# Varying a nanobody against AsIV-cont00015-ORF1

A tyrosine on a helix, with leucines nearby and a strand and a loop alongside, marks the modelled binding site on AsIV-cont00015-ORF1, a protein from Apophua simplicipes ichnovirus.

Target sequence: MYCVVDVLGFKQSGKEFVLKEFAMVTIDVKTVKHLEFVVKPPYPFNSLLKEYQYINSRLTRNVHGISWDSGTIPYEESKLYIRELLKKVHTIYVRGSEKRVWLRSLLNFSVQVVDLKKLECPSARELKKVSELHMCI

Starting nanobody: QVQLVESGGGLVQAGGSLRLSCAASGYISSIDIIGWYRQAPGKERELVAGIFIDFGVTYYADSVKGRFTISRDNAKNTVYLQMNSLKPEDTAVYYCAAKLRDSLDKLYWGQGTQVTVSS

Here is the predicted structure of the unmutated complex.
């Protein structure tokens, strides 16, 4: 069973990633399952240094459209959720080294996390058929 | 569009057991996560256990692992929380909550059921 994970979020001091949205797709022989959820902020927006308030306002406005204050899943509980969801997955695919590093730091168990960019896979826009995606995995 | 009704709370001695039920009705096909939360007097509501419906994956807070078990009866649209080896610190109002697939900012909550564990 393979899993593709993507995340969106914000930055905080030290250029650390702050999770806002988690999405996963599992691909089995006959089934595709997907899940996504939005995570509540770990603290109020005005607790950020002003530099990061500016950066994160631009991320909302220009990049992903999700506000700091949105979300349904509490921040710390989302880590439990992600660990349990991914615990039995054979291989996890992400796109981008930053996302891979962040996911590796979150997971405390042995699982392969593969950066799709390192495999020189075409973007989703360039893939012509399911067999091409399979060769990239 | 979704209603949740908890039941099964009550008074029990330390070391005892209770089973809570969360019956869902309404637009239940859109539920993707059901969780149990609890709130003790003067404390914030905290996650206890939950289930990702389509994945069949369960999760537990560390304080209840090995003692509590979440399960689901698809035929009855009901989620259960089996609570064993109960401790006085488990005393709280227990709520079930549902997340719908299309809802980014909202959980649907039940009314809650009181659990009291006496020493």

Numbering runs sequentially along each chain and follows no antibody scheme. The tyrosine is target Tyr81. In the starting design, the binder's CDR2 loop spans its helix and the strand carrying target Leu35, while CDR3 reaches target Val38 and Thr72.

Every structure here, and every rise, fall or lack of change in affinity, is computed rather than measured. Each variant is made from the incumbent, the best design so far, and compared with it.

## 1. F55D

With F55D in CDR2, predicted affinity falls sharply. Binder Phe55 lies against target Met24, Lys33, His34, Leu35 and Leu85, linking the strands to the helix. The aspartate variant cannot be placed reliably on the target, probably because a short, charged side chain is a poor substitute for a ring on this largely nonpolar patch.

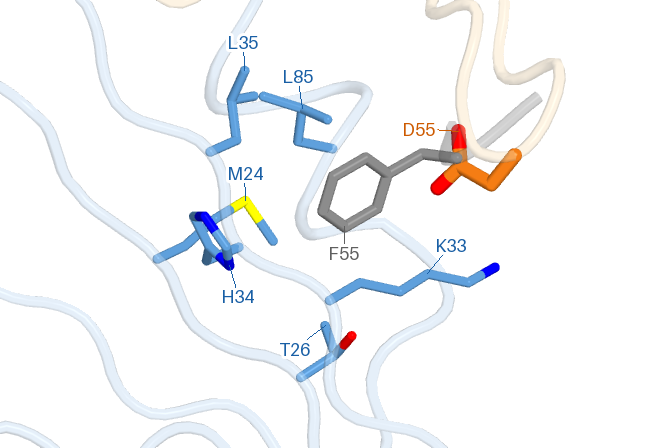
F55D laid onto the earlier design's pose near target Met24, Leu35 and Leu85, with the old side chain gray, the new one orange and target residues blue. Each close-up shows one of several predicted models, with close polar atoms joined by dashes; some don't hold up in repeat predictions, and the text doesn't count them.

## 2. D105S

D105S in CDR3 leaves predicted affinity about level. Aspartate and serine alike only graze target Ser70, Gly71 and Thr72, which suggests that the charge matters little here. Binder Tyr59 picks up a contact with target Leu80 without evident benefit, and the starting design remains the incumbent.

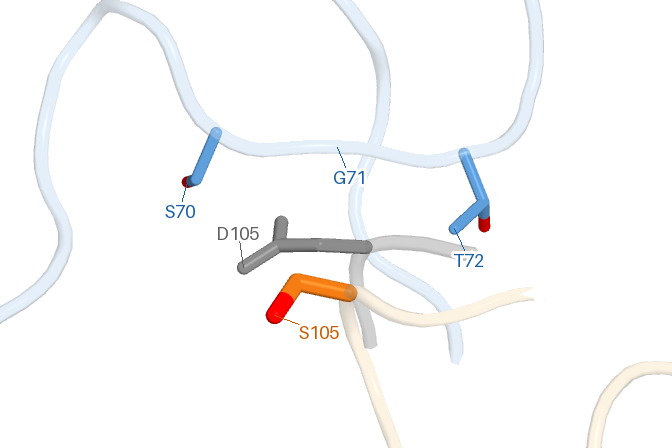
D105S beside target Ser70, Gly71 and Thr72.

## 3. D54L

The CDR2 change D54L brings a large fall in predicted affinity. Binder Asp54 makes a backbone hydrogen bond to target Lys33, whereas the leucine variant yields no dependable model of the complex. Leucine has the same backbone groups, so that bond alone does not explain the loss. Aspartate may help to shape the loop.

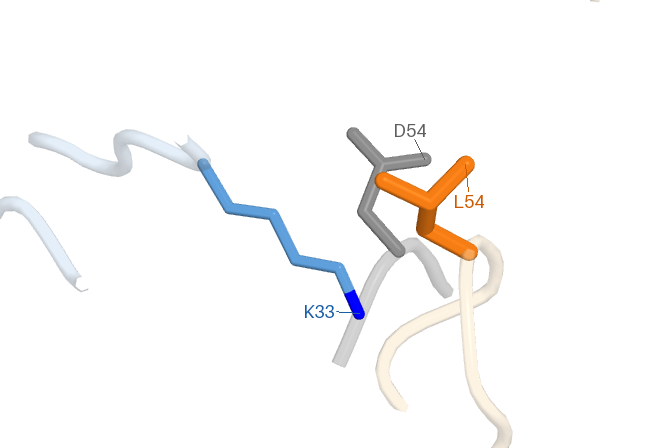
D54L laid onto the earlier design's pose, with target Lys33.

## 4. F55I

For F55I, predicted affinity falls steeply. The ring's contacts, from target Met24 across to Leu85, give way to an uncertain binding arrangement. Isoleucine is also nonpolar, so hydrophobicity alone seems insufficient: its shorter, branched shape may not cover the same surface.

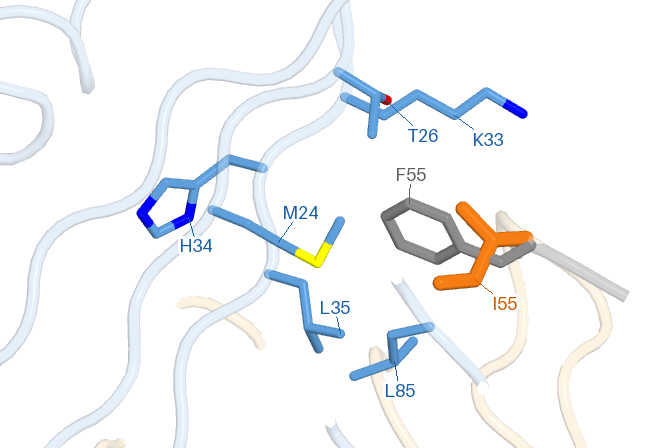
F55I among target Met24, Thr26, Lys33, His34, Leu35 and Leu85.

## 5. D54K

D54K makes predicted affinity fall far below the incumbent's. The complex becomes too uncertain to tell whether the backbone bond to target Lys33 survives. Repulsion between lysines could contribute, but neutral leucine also fares badly, so the simpler inference is that aspartate supplies something both lack, such as negative charge or a preference for turns.

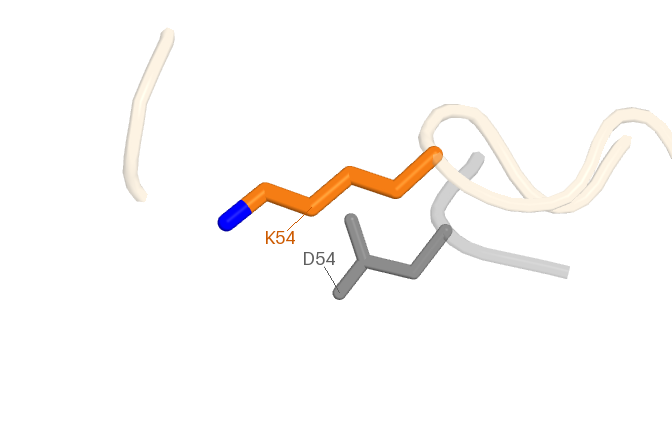
D54K laid onto the earlier design's pose, with no target residue close enough to be drawn.

## 6. F52S

After F52S in CDR2, predicted affinity falls heavily. Binder Phe52 rests against target Leu35, Tyr81 and Leu85, and with serine the nanobody finds no convincing placement. A small hydroxyl side chain would probably leave a gap in this hydrophobic cluster.

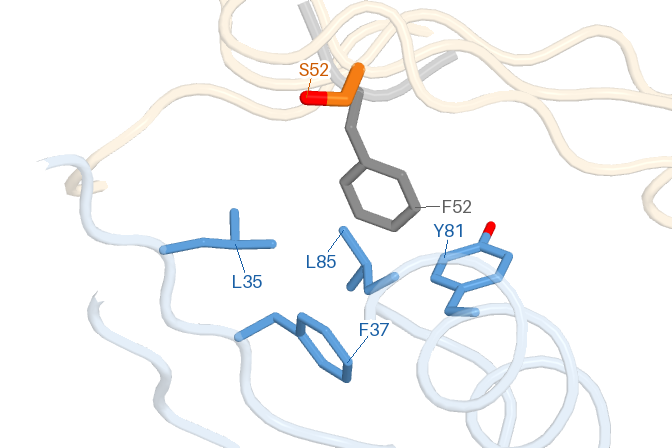
F52S laid onto the earlier design's pose, with target Leu35, Phe37, Tyr81 and Leu85.

## 7. D32M

With D32M in CDR1, predicted affinity rises sharply. Binder Asp32 hardly reaches target Leu35, whereas methionine settles against it. Replacing a charge with a flexible, nonpolar chain plausibly suits this part of the strand.

Other contacts shift too. Framework Tyr37 of the binder gains a hydrogen bond to target Glu77, and binder Tyr59 meets target Leu80. Binder Lys99 lets go of target Glu36 and Phe37, and binder Leu107 leaves target Thr72. The gain may therefore reflect a broader reseating. D32M is carried forward.

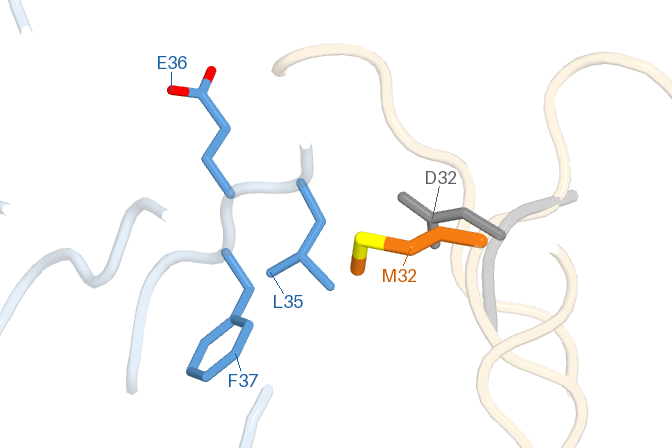
D32M beside target Leu35, Glu36 and Phe37.

## 8. V57T

V57T in CDR2 produces a steep fall in predicted affinity from the new incumbent. Binder Val57 touches target Glu84 and Leu85, but threonine keeps only Glu84. The two side chains are similar in shape, which points to a cost for putting a hydroxyl beside the leucine. The binder also loses its Tyr37 bond to target Glu77, its Phe55 contact with target His34 and its Tyr59 contact with target Leu80.

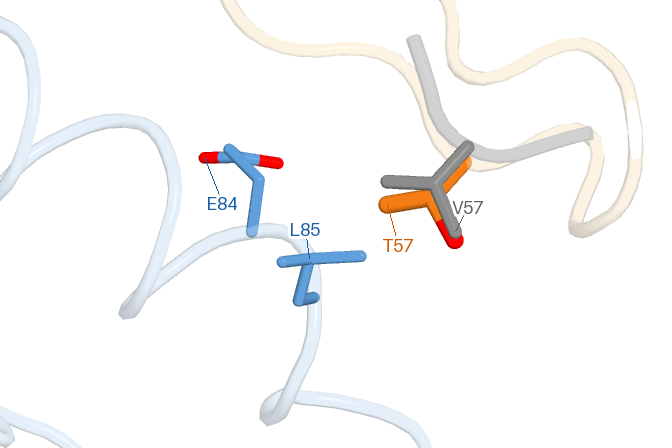
V57T beside target Glu84 and Leu85.

## 9. Y59R

For Y59R in CDR2, the fall in predicted affinity is large. In the incumbent, binder Tyr59 lies along target Leu80, Tyr81 and Glu84 and hydrogen-bonds to Tyr81. Arginine could in principle pair with the glutamate, yet no trustworthy complex emerges. This face of the helix appears to prefer an uncharged partner.

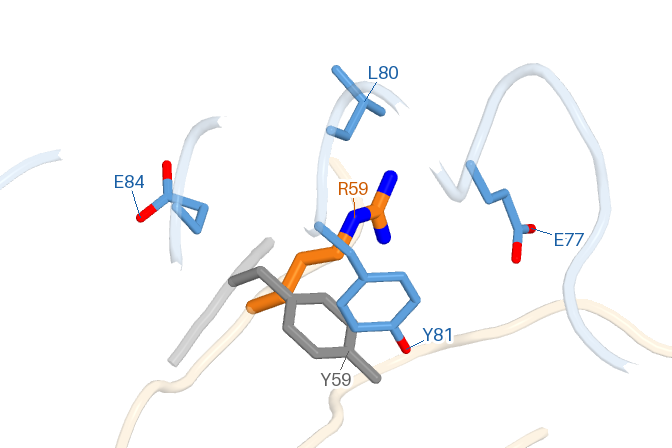
Y59R with target Glu77, Leu80, Tyr81 and Glu84.

## 10. K99R

K99R in CDR3 makes predicted affinity rise. In the incumbent, binder Lys99 only brushes target Thr72, while arginine hydrogen-bonds to it and leans on target Ile73. The charge is the same, so arginine's longer reach and broader hydrogen-bonding group are the likely advantages. The incumbent becomes D32M+K99R.

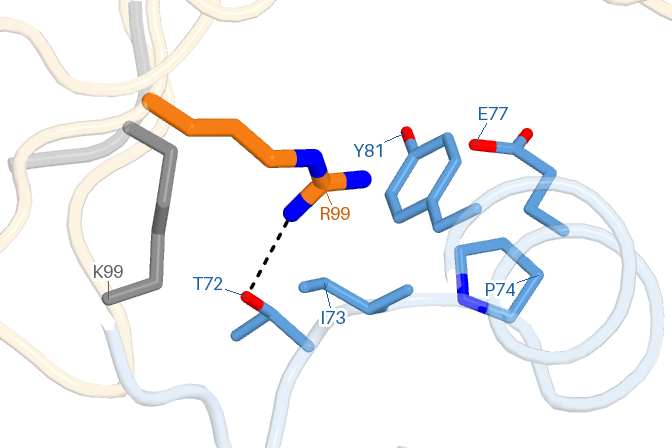
K99R with target Thr72, Ile73, Pro74, Glu77 and Tyr81.

## 11. F55Y

With F55Y, predicted affinity falls. Binder Phe55 now contacts target Thr26, Lys33, His34, Leu35 and Leu85, and tyrosine trades Thr26 and His34 for Met24. The added hydroxyl may push the ring out of its preferred seat. Elsewhere, binder Met32 recovers a contact with target Leu35 that is absent from the current incumbent, and binder Arg99 bonds to the backbone of target Thr72, but these do not compensate.

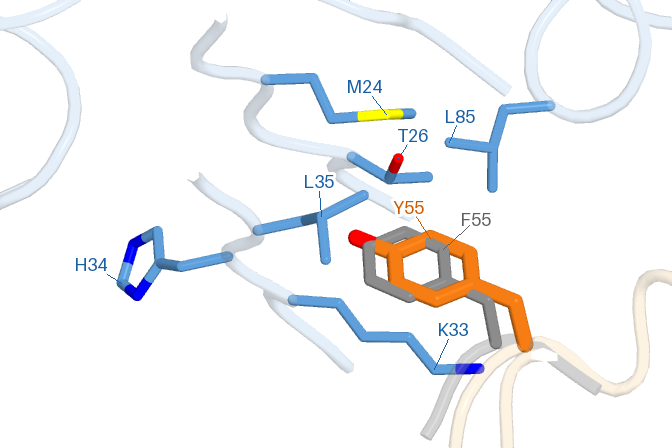
F55Y among target Met24, Thr26, Lys33, His34, Leu35 and Leu85.

## 12. F55L

The change F55L leads to a fall in predicted affinity. Of the ring's target partners, leucine retains only Lys33, although binder Met32 again meets target Leu35. Together with the aspartate, isoleucine and tyrosine variants, this suggests that the patch suits a flat, unsubstituted aromatic ring.

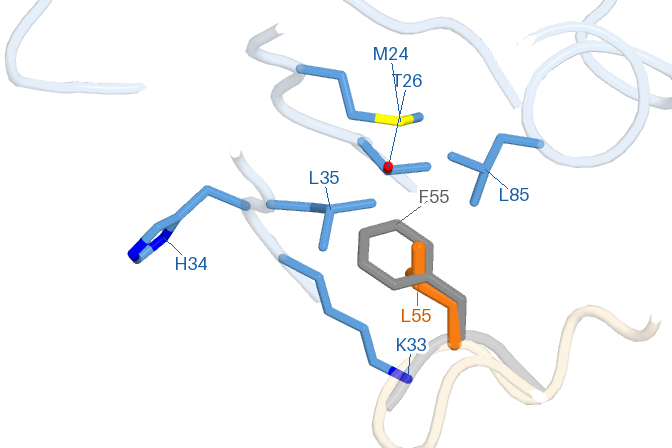
F55L among target Met24, Thr26, Lys33, His34, Leu35 and Leu85.

## 13. Y59L

After Y59L, predicted affinity holds roughly steady. Leucine keeps the tyrosine's contacts with target Leu80, Tyr81 and Glu84, so a ring seems unnecessary here. Binder Met32 adds contacts with target Leu35 and Phe37, and binder Arg99 gains a hydrogen bond to target Tyr81. The extra contacts bring no net advantage, and the change is not kept.

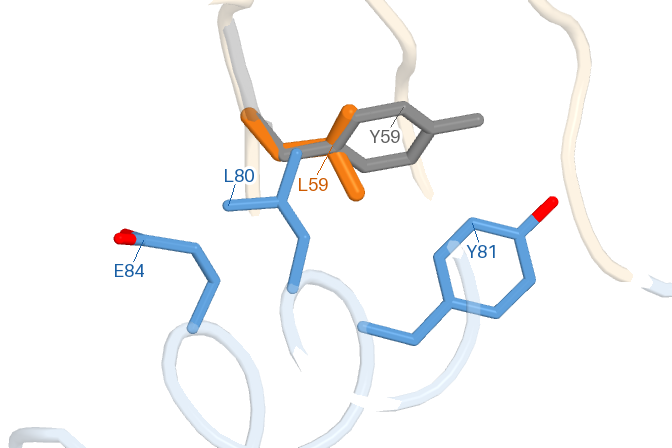
Y59L beside target Leu80, Tyr81 and Glu84.

## 14. Y59F

Y59F leaves predicted affinity essentially unchanged. Phenylalanine covers target Leu80, Tyr81 and Glu84 as tyrosine does, so the hydroxyl appears dispensable. A need for uncharged bulk would fit the arginine, leucine and phenylalanine variants alike. The incumbent stays.

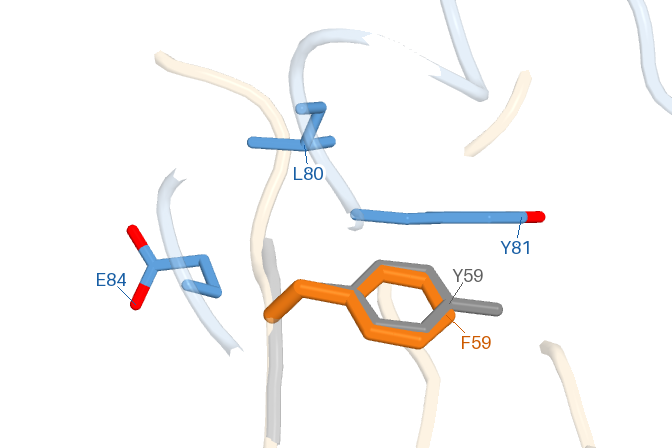
Y59F beside target Leu80, Tyr81 and Glu84.

## 15. V57I

With V57I, predicted affinity falls. Isoleucine touches target Glu84 and Leu85 just as valine does, and binder Met32 regains target Leu35, so the contacts do not explain the loss. Taken with the threonine variant, it suggests a position sensitive to both size and polarity.

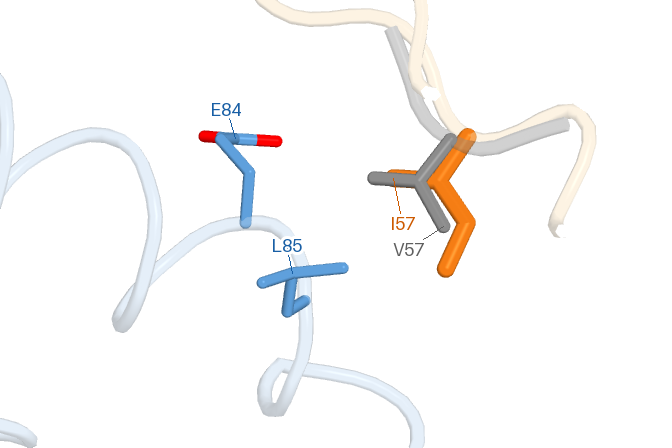
V57I beside target Glu84 and Leu85.

## The resulting design

The best design overall is D32M+K99R, with a confidently modelled interface and a predicted affinity far above that of the starting nanobody.

Final sequence: QVQLVESGGGLVQAGGSLRLSCAASGYISSIMIIGWYRQAPGKERELVAGIFIDFGVTYYADSVKGRFTISRDNAKNTVYLQMNSLKPEDTAVYYCAARLRDSLDKLYWGQGTQVTVSS

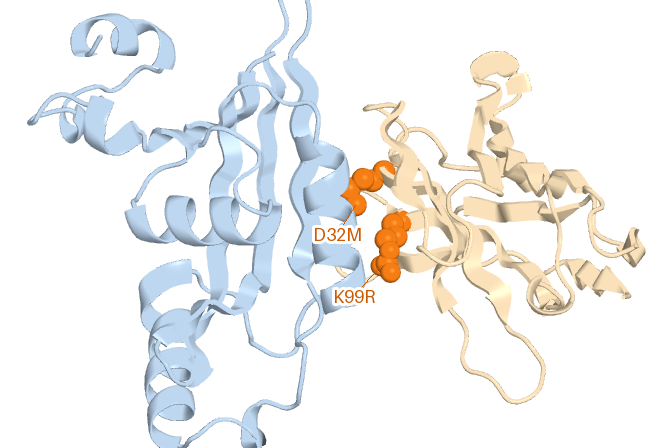
The whole final complex, with the target pale blue, the binder pale orange and the D32M+K99R side chains as orange spheres.

## What this target wants from a binder

The predictions favor a hydrophobic CDR2 surface laid across target Leu35, Tyr81 and Leu85. Binder Phe52 and Phe55 appear to carry it, and at position 55 even tyrosine and leucine fall short. Beside them, the models prefer aspartate at binder position 54, next to target Lys33, and compact, nonpolar valine at 57. Position 59 is more permissive, accepting tyrosine, phenylalanine or leucine against the helix.

Around this core, the predictions favor methionine over aspartate at binder position 32. Its contact with target Leu35 comes and goes and is missing from the final model, so removing the charge may matter as much as adding packing. Polar contacts lie toward the target's loop and the start of its helix, where binder Arg99 and the backbone of binder Leu104 hydrogen-bond to target Thr72, and binder Tyr37 to target Glu77. Binder position 105 takes aspartate or serine about equally well.

The binder changes that the predictions advise against are shrinking Phe52 to serine, replacing the ring of Phe55, exchanging Asp54 for leucine or lysine, making Val57 larger or more polar, and putting arginine at position 59.